Interviewer: The target is a response regulator from Caulobacteraceae: MDLCIDPQDYRPEMLQPATEGSLLQVLLVEDDDADAYLISEVLMRDPRVGVIRRARDGVEALEMIDEGRAPPHLAIIDLHMPRKNGFSLLLELSVRPISGCALAVLTSSVADADAIRSKLRGANYYLTKPVAMASLAVALSDLITDVIS

The starting nanobody, numbered sequentially like the target, is: QVQLQESGGGLVQPGGSLRLSCAASGRTLSFSTEGWFRQAPGKGREFVASILVPFGIIDYTDSVKGRFTISRDNAKNTMYLQMNNLKPEDTATYYCARSFNFQNPKEASPYRHWGQGTQVTVSS

A model of the two together, with the target as the first chain:
């Protein structure tokens, strides 16, 4: 669960994007266990990442966000999930108080329409899953660099 | 990691034309917003035009619509701003910028990568 359950610890200024000197809180929304493992391994090796939480689908992701005292700094979202897909999740997040949380799509889809739809639903970033592990590490490192800038 | 270099600025008479270029190098995400901003002396940076890569969705500030055209050569990783019918009000330092964040393309804050600027002066 989230670290803060006291309402007095919840302040608007604490919802701002990650800054230098703080560690990122990452929500990974990924139904595929193998992909979640690989993505988590890469993220855990980045010294700028503090906490990684995994939701298996959009329903679980929304429950975690609705129960938390503060949104994550970065949500990494797969588009193709069985119950609530990534597009539906993006739309639901667009109406929630998640200011300071960057929304990044990381998906195997290569369709331009999926990237455009993600943008229209509030995604900040859109990445296609690379084939190679080294390419995944570079892509996630570049994403984190841009988020904390 | 991302480096941007503007070129093509200069001094022109009212009604003249200039073409600005912005060459980008370094590592990049697959999708980005590229923009032109300008800054006149004593003023903040003002949005001029943007293009969403690779889809080609374009925005302009109202004062340049019909006179300026943004375009991109994807093979050269170079963005252009064709500026026609230039007016003294267009006098400014022009900056190219890139954002990997899709949102708010008309605002400067999402753009994390900036060129050093090129001067455009329009005077008789």
């Amino acid at each position: 669960m989230d670290l803060c359950i006291d309402p007095q610890d919840y302040r608007p200024e604490m919802l701002q994007p990650a800054t230098e000197g703080s560690l990122l809180q990452v929500l990974l929304v990924e139904d595929d266990d193998a992909d979640a493992y690989l993505i988590s391994e890469v993220l855990m090796r980045d010294p700028r990442v503090g906490v990684i939480r995994r939701a298996r689908d959009g329903v679980e992701a929304l429950e975690m966000i609705d129960e938390g005292r503060a949104p994550p700094h970065l949500a990494i979202i797969d588009l193709h999930m069985p119950r609530k897909n990534g597009f539906s999740l993006l739309l639901e997040l667009s109406v929630r108080p998640i200011s300071g949380c960057a929304l990044a799509v990381l998906t195997s889809s290569v369709a331009d329409a999926d990237a455009i739809r993600s943008k229209l639903r509030g995604a900040n970033y859109y990445l296609t899953k690379p084939v190679a592990m080294a390419s995944l590490a570079v892509a996630l490192s570049d994403l984190i660099t841009d988020v904390i800038s | 990691q991302v480096q941007l270099q503007e070129s093509g600025g200069g001094l022109v008479q009212p009604g003249g034309s200039l073409r600005l270029s912005c060459a980008a190098s370094g590592r990049t995400l697959s999708f980005s917003t590229e923009g032109w901003f300008r800054q006149a002396p004593g003023k903040g940076r003002e949005f001029v035009a943007s293009i969403l890569v690779p889809f080609g969705i374009i925005d302009y500030t109202d004062s340049v619509k019909g006179r300026f055209t943004i375009s991109r050569d994807n093979a050269k990783n170079t963005m252009y701003l064709q500026m026609n019918n230039l007016k003294p009000e267009d006098t400014a330092t022009y900056y190219c910028a890139r954002s990997f964040n899709f949102q708010n393309p008309k605002e400067a804050s999402p753009y994390r990568h900036w060129g050093q600027g090129t001067q455009v002066t329009v005077s008789s």

Designer: All structures and binding effects here are computed predictions, not measurements.

Interviewer: Binder F102, in CDR3, touches target K119, N124 and Y126. Can you tell me whether F102→I damages the interface?

Designer: No, it is predicted to benefit binding, and this variant becomes the parent sequence. Isoleucine keeps a backbone hydrogen bond with target N124 and adds one to K119, while binder S30 reaches target L127 and T128. The smaller side chain may let the binder settle closer.

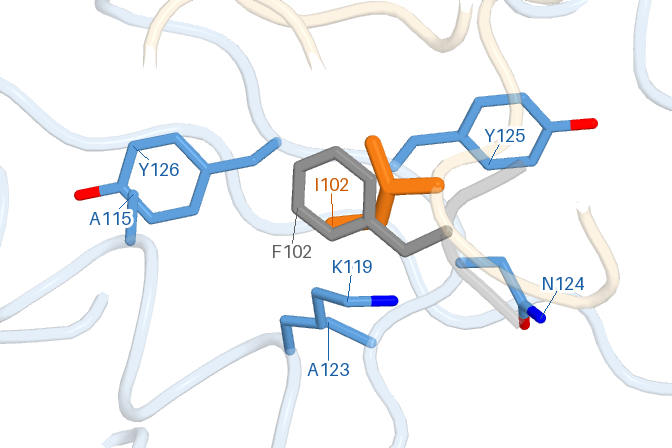
F102→I near target K119, N124 and Y126, with the old side chain gray, the new one orange and target residues blue. In every panel, a dashed line is a polar contact in that particular model; a bond that most other predictions lack is treated as absent in the text.

Interviewer: Binder Q103 hydrogen-bonds to the backbone of target K119 and A123. True or false: with Q103→S, predicted binding falls below the parent's.

Designer: True, it is predicted to bind less well. Serine bonds to target N124 instead, probably being too short to reach glutamine's partners.

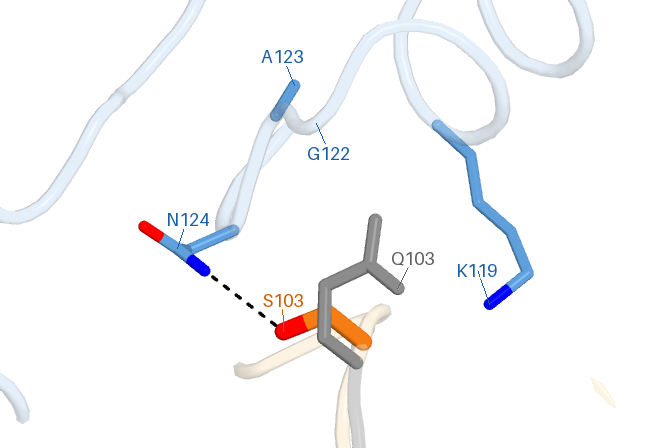
Q103→S beside target K119, A123 and N124.

Interviewer: Binder L29 touches target L127 and A139, F55 touches D112, A115 and I116, and Q103 has its hydrogen bonds. Statement: L29→F + F55→V + Q103→L would impair recognition. True?

Designer: Not true; predicted recognition holds steady, and the parent stays. F29 moves to target D142, V55 keeps D112 and I116, and L103 rests against K119 and G122 through N124. Gains and losses may cancel.

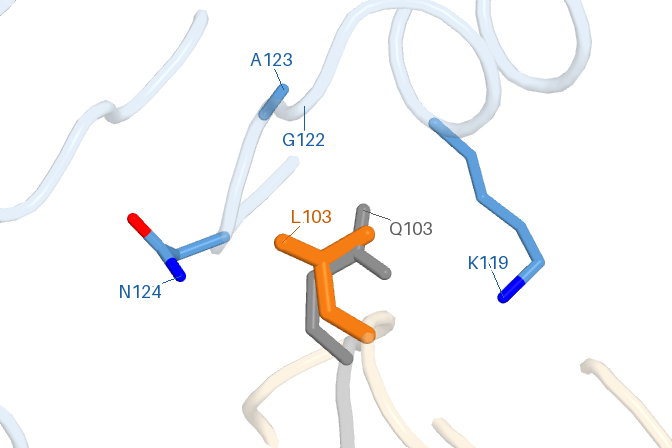
Q103→L with target K119, G122, A123 and N124.

Interviewer: Would Q103→L alone, replacing that same hydrogen-bonding glutamine, be predicted to bind weaker than the parent, or stronger?

Designer: Weaker, the prediction says. Leucine lies along the same target stretch, but its side chain cannot hydrogen-bond. That suggests the other replacements together offset this cost in the previous variant.

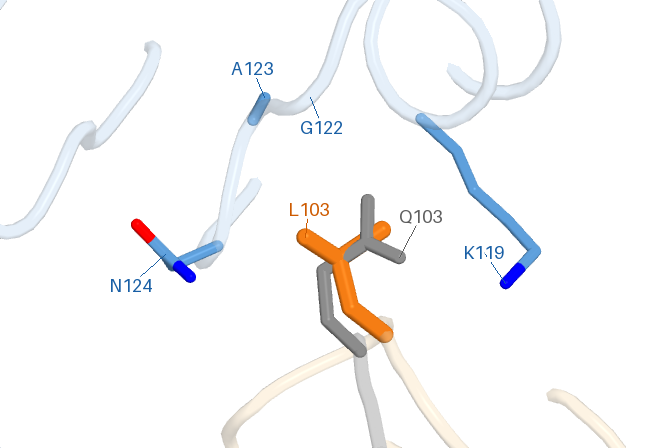
Q103→L alongside target K119 and G122 through N124.

Interviewer: Binder L29 meets target L127 and A139, I102 bonds with K119 and N124, and P110 grazes D146. Would L29→M + I102→V + P110→Q make the binder better?

Designer: Probably not; it looks far worse. The prediction finds no reliable placement on the target, so I cannot single out a replacement.

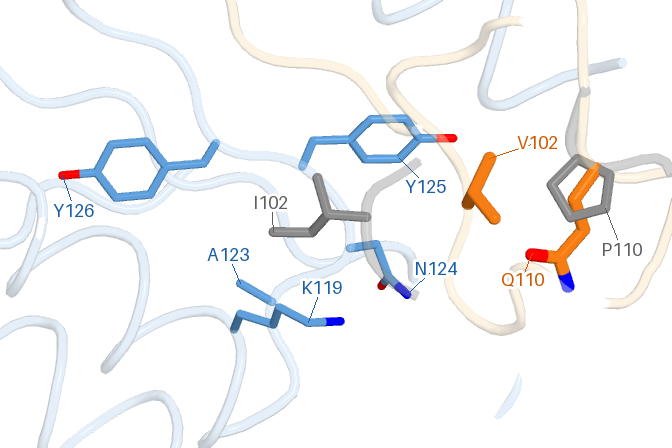
I102→V and P110→Q overlaid on the parent's pose, with target K119, N124 and Y125.

Interviewer: Binder I102 lies against target K119 and N124. Is my colleague right that I102→L is expected to bind more poorly?

Designer: No, predicted binding is comparable, and isoleucine stays. Leucine preserves the backbone hydrogen bonds and also touches target Y125. Either of these similarly sized aliphatic side chains seems to fit.

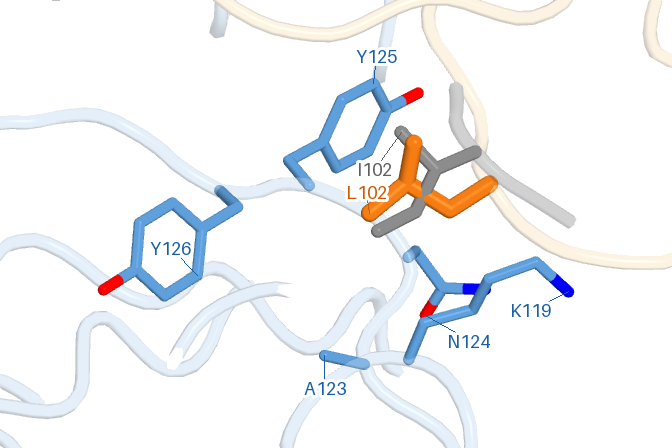
I102→L near target K119, N124 and Y125.

Interviewer: Binder F31, in CDR1, rests on target A115 and Y126. Does F31→I damage the interface?

Designer: No, it is expected to benefit binding, giving a new parent sequence. Isoleucine touches the same residues, so the contacts don't explain the gain. A compact side chain may fit better between the target's helix and strand.

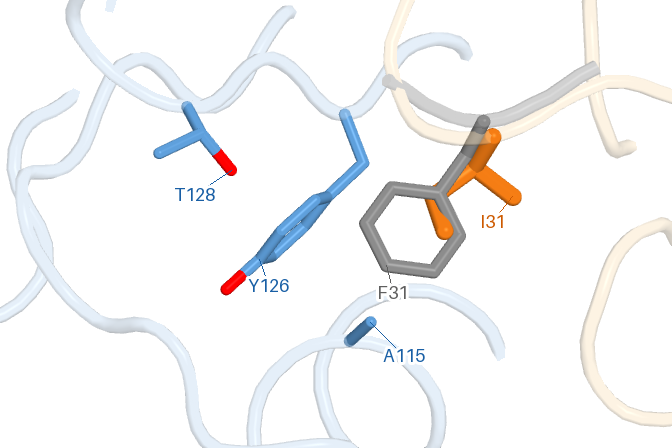
F31→I beside target A115 and Y126.

Interviewer: Binder I31 touches target A115 and Y126, F55 covers D112, A115 and I116, and S109 has no lasting contact. True or false: I31→R + F55→W + S109→F lowers predicted binding.

Designer: True, it is predicted to bind far less well, with no dependable docking. Added bulk or charge near target A115 might interfere, but no replacement is isolated.

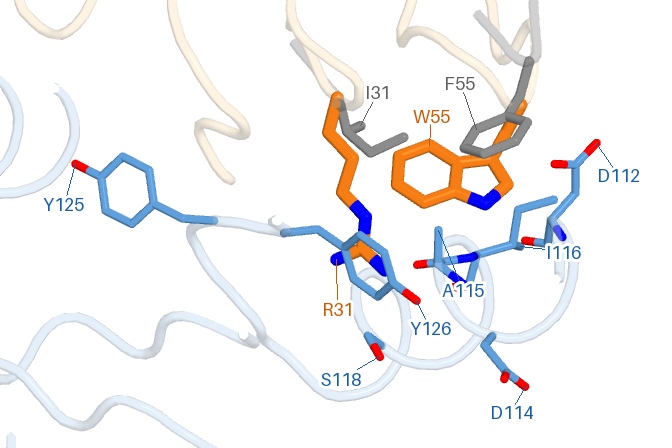
F55→W and I31→R overlaid on the parent's pose, with target D112, A115, I116 and Y126.

Interviewer: Binder F55 meets target D112, A115 and I116, N101 meets N124 and Y125, and Q103 bonds to K119 and A123. Statement: F55→L + N101→L + Q103→L would impair recognition. True?

Designer: True, predicted recognition is severely impaired, and no convincing complex emerges. Q103→L was unfavorable alone and may contribute, but the others' share is unknown.

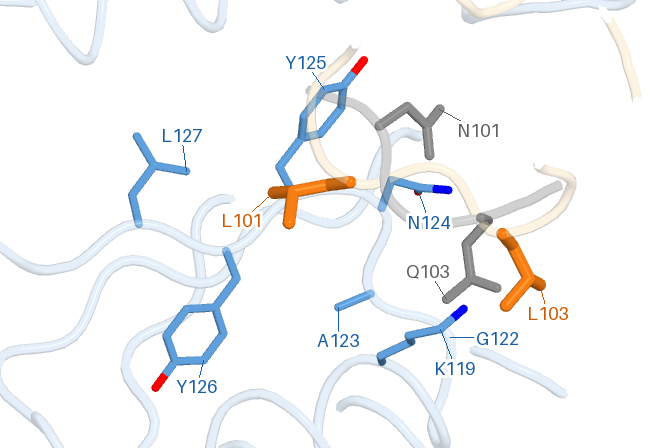
Q103→L and N101→L overlaid on the parent's pose, with target K119, A123, N124 and Y125.

Interviewer: Binder N101 touches target N124 and Y125. Would N101→R be expected to bind weaker or stronger?

Designer: Probably neither; predicted binding is roughly equal, so the parent stays. Arginine hydrogen-bonds to target Y125 and forms a salt bridge with D146. Surface salt bridges often barely repay the cost of shedding water, which may apply here.

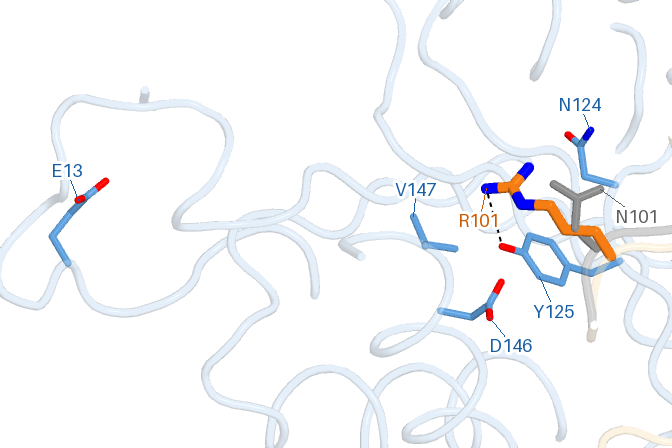
N101→R near target N124, Y125 and D146.

Interviewer: Binder R112 touches target S149. Would R112→K make the binder better?

Designer: Probably not; it looks unchanged, and the parent stays. Lysine keeps the positive charge and the contact with the target's last residue, suggesting a tolerant edge of the interface.

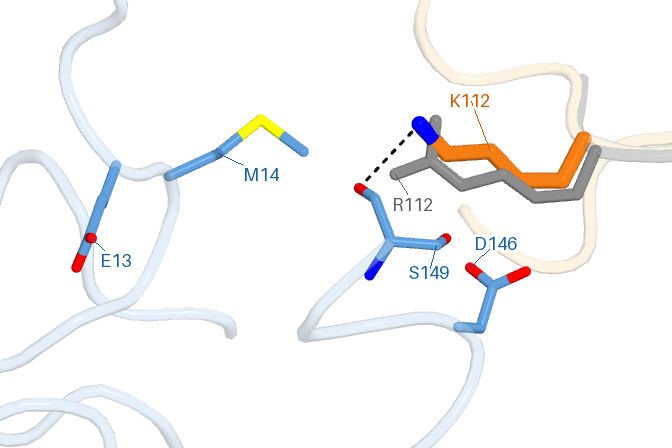
R112→K with target D146 and S149.

Interviewer: Binder F55 touches target D112, A115 and I116, F100 touches Y125 and D146, and N101 touches N124 and Y125. My colleague thinks F55→T + F100→V + N101→Y is predicted to bind more poorly. Your opinion?

Designer: The predictions side with your colleague, by a wide margin. The binder's position becomes uncertain, leaving no contacts to tell us which replacement matters.

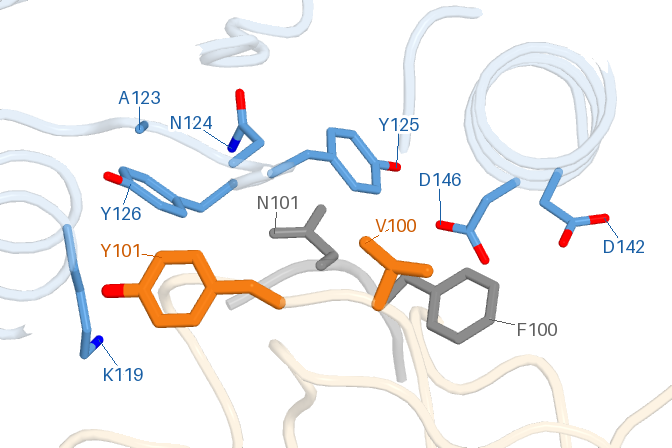
N101→Y and F100→V overlaid on the parent's pose, with target N124, Y125 and D146.

Interviewer: Binder S30 hydrogen-bonds to target T128. Can you tell me whether S30→R damages the interface?

Designer: Yes, predicted binding suffers. Arginine still bonds to target T128, and adds a bond to the V110 backbone and a salt bridge with D112. Those contacts don't explain the decline; immobilizing a long, charged side chain may cost more than it returns.

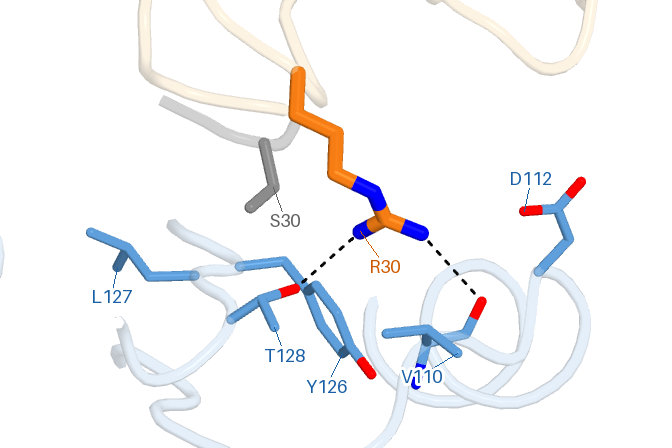
S30→R near target V110, D112 and T128.

Interviewer: Binder F100 lies against target Y125 and D146. True or false: F100→S lowers predicted binding.

Designer: False; it is predicted to bind just as well, though the parent stays. Serine touches only target Y125, so the ring appears dispensable.

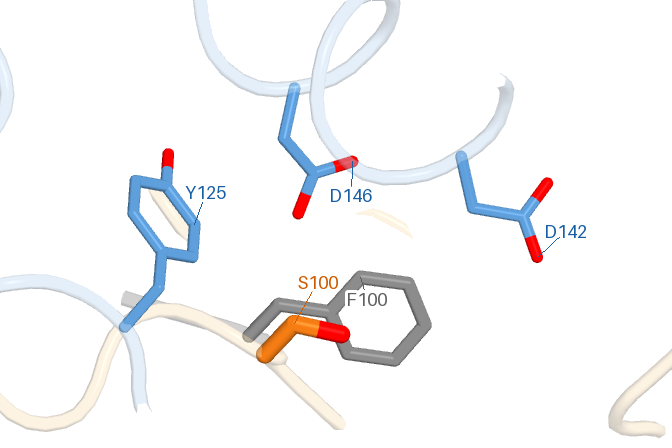
F100→S with target Y125, D142 and D146.

Interviewer: Binder S30 bonds to target T128, N101 touches N124 and Y125, and R112 touches S149. Statement: S30→Y + N101→R + R112→K would impair recognition. True?

Designer: Not true; predicted recognition improves, and this becomes the parent sequence. Y30 nestles among target Y125, L127, D142 and L143, hydrogen-bonding to the backbone of A139 and L143. R101 pairs with target D146, K112 keeps S149, and binder L29 gains a backbone bond with target T128. The other replacements were neutral singly, which points toward tyrosine filling a partly hydrophobic groove, but the combination may be needed.

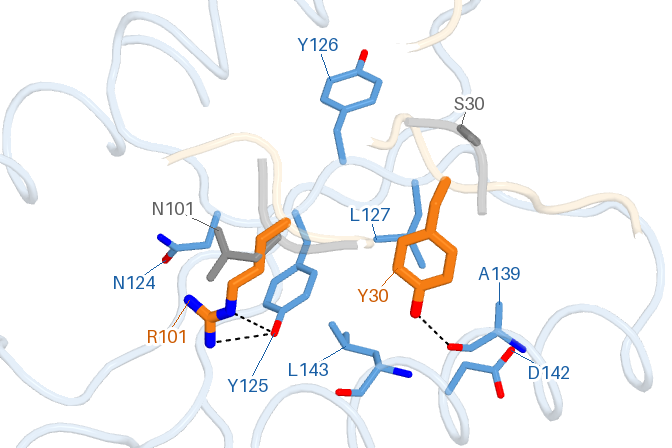
S30→Y and N101→R with target Y125, L127, A139, D142 and L143.

Interviewer: Binder R101 bonds to target Y125 and pairs with D146. Would R101→F be predicted to bind weaker or stronger?

Designer: Much weaker, as modeled. Phenylalanine touches target N124 and Y125 without those polar interactions, and binder Y30 loses Y125. Asparagine served earlier without a salt bridge, so the trouble may be a rigid, nonpolar ring in a polar spot.

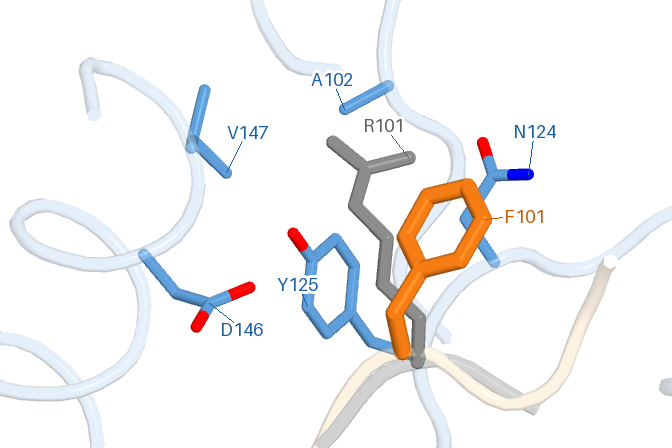
R101→F near target N124, Y125 and D146.

Interviewer: Binder F55, in CDR2, covers target D112, A115 and I116. Would F55→V by itself make the binder better?

Designer: Probably, yes, and it becomes the parent sequence. Valine keeps target D112 and I116, while binder I31 regains target A115 and binder I57 reaches target K119. Less bulk may let these neighbors approach the helix.

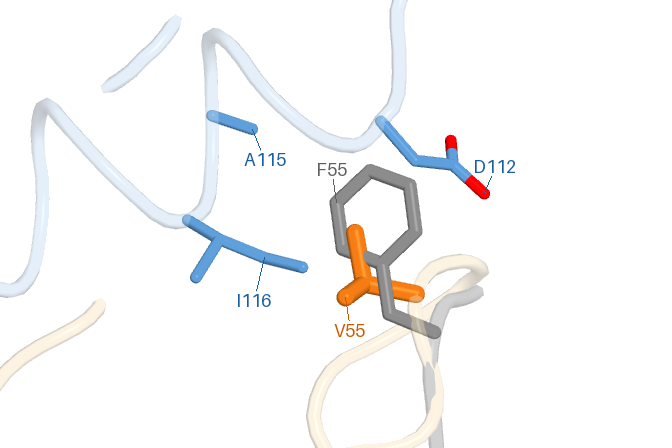
F55→V beside target D112, A115 and I116.

Interviewer: Binder I102 touches target K119, A123 and N124, with backbone hydrogen bonds to K119 and N124. Is my colleague right that I102→P is expected to bind more poorly?

Designer: Yes, predicted binding is far poorer, with no trustworthy arrangement of the complex. Proline lacks a backbone amide hydrogen and restricts the loop's shape, which probably disrupts pairing with target N124.

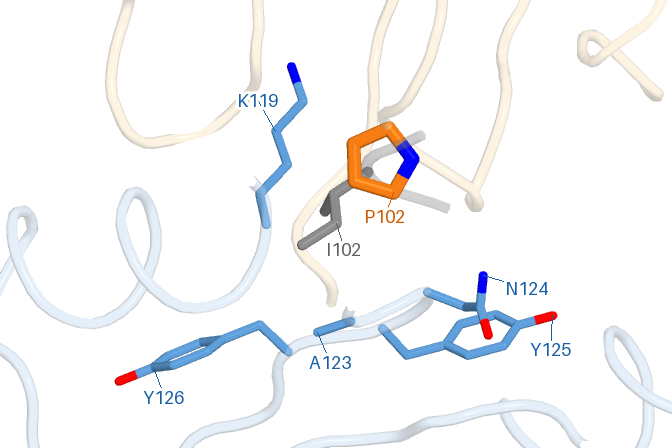
I102→P overlaid on the parent's pose, with target K119, A123 and N124.

Interviewer: Which design comes out best?

Designer: The one carrying S30→Y + F31→I + F55→V + N101→R + F102→I + R112→K. It has a confidently modeled interface and is predicted to bind far better than the start: QVQLQESGGGLVQPGGSLRLSCAASGRTLYISTEGWFRQAPGKGREFVASILVPVGIIDYTDSVKGRFTISRDNAKNTMYLQMNNLKPEDTATYYCARSFRIQNPKEASPYKHWGQGTQVTVSS

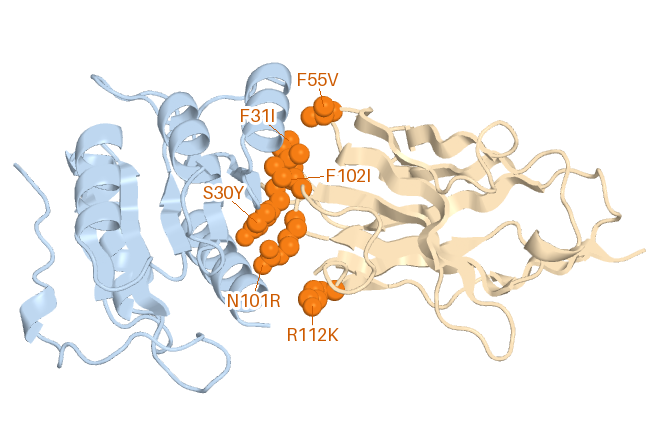
The whole final complex, with the target pale blue, the binder pale orange and side chains differing from the start as orange spheres.

Interviewer: What does this target want from a binder?

Designer: The predictions favor backbone pairing along target N124, Y126 and T128, supplied by binder positions 102, 31 and 29. They prefer compact aliphatic side chains to phenylalanine around the target helix bearing A115, I116 and K119: isoleucine at binder 31, valine at 55, and isoleucine or leucine at 102.

They also favor glutamine at binder 103 for reaching the target backbone, and a polar residue at 101, where arginine can meet target D146. Tyrosine at binder 30 looks well suited to the groove by target L127 and L143, though its evidence comes from a combination. Binder positions 100 and 112 appear more forgiving.

They disfavor proline at binder 102, phenylalanine at 101, serine or leucine at 103, and arginine at 30. A new salt bridge alone is no assurance of better predicted binding.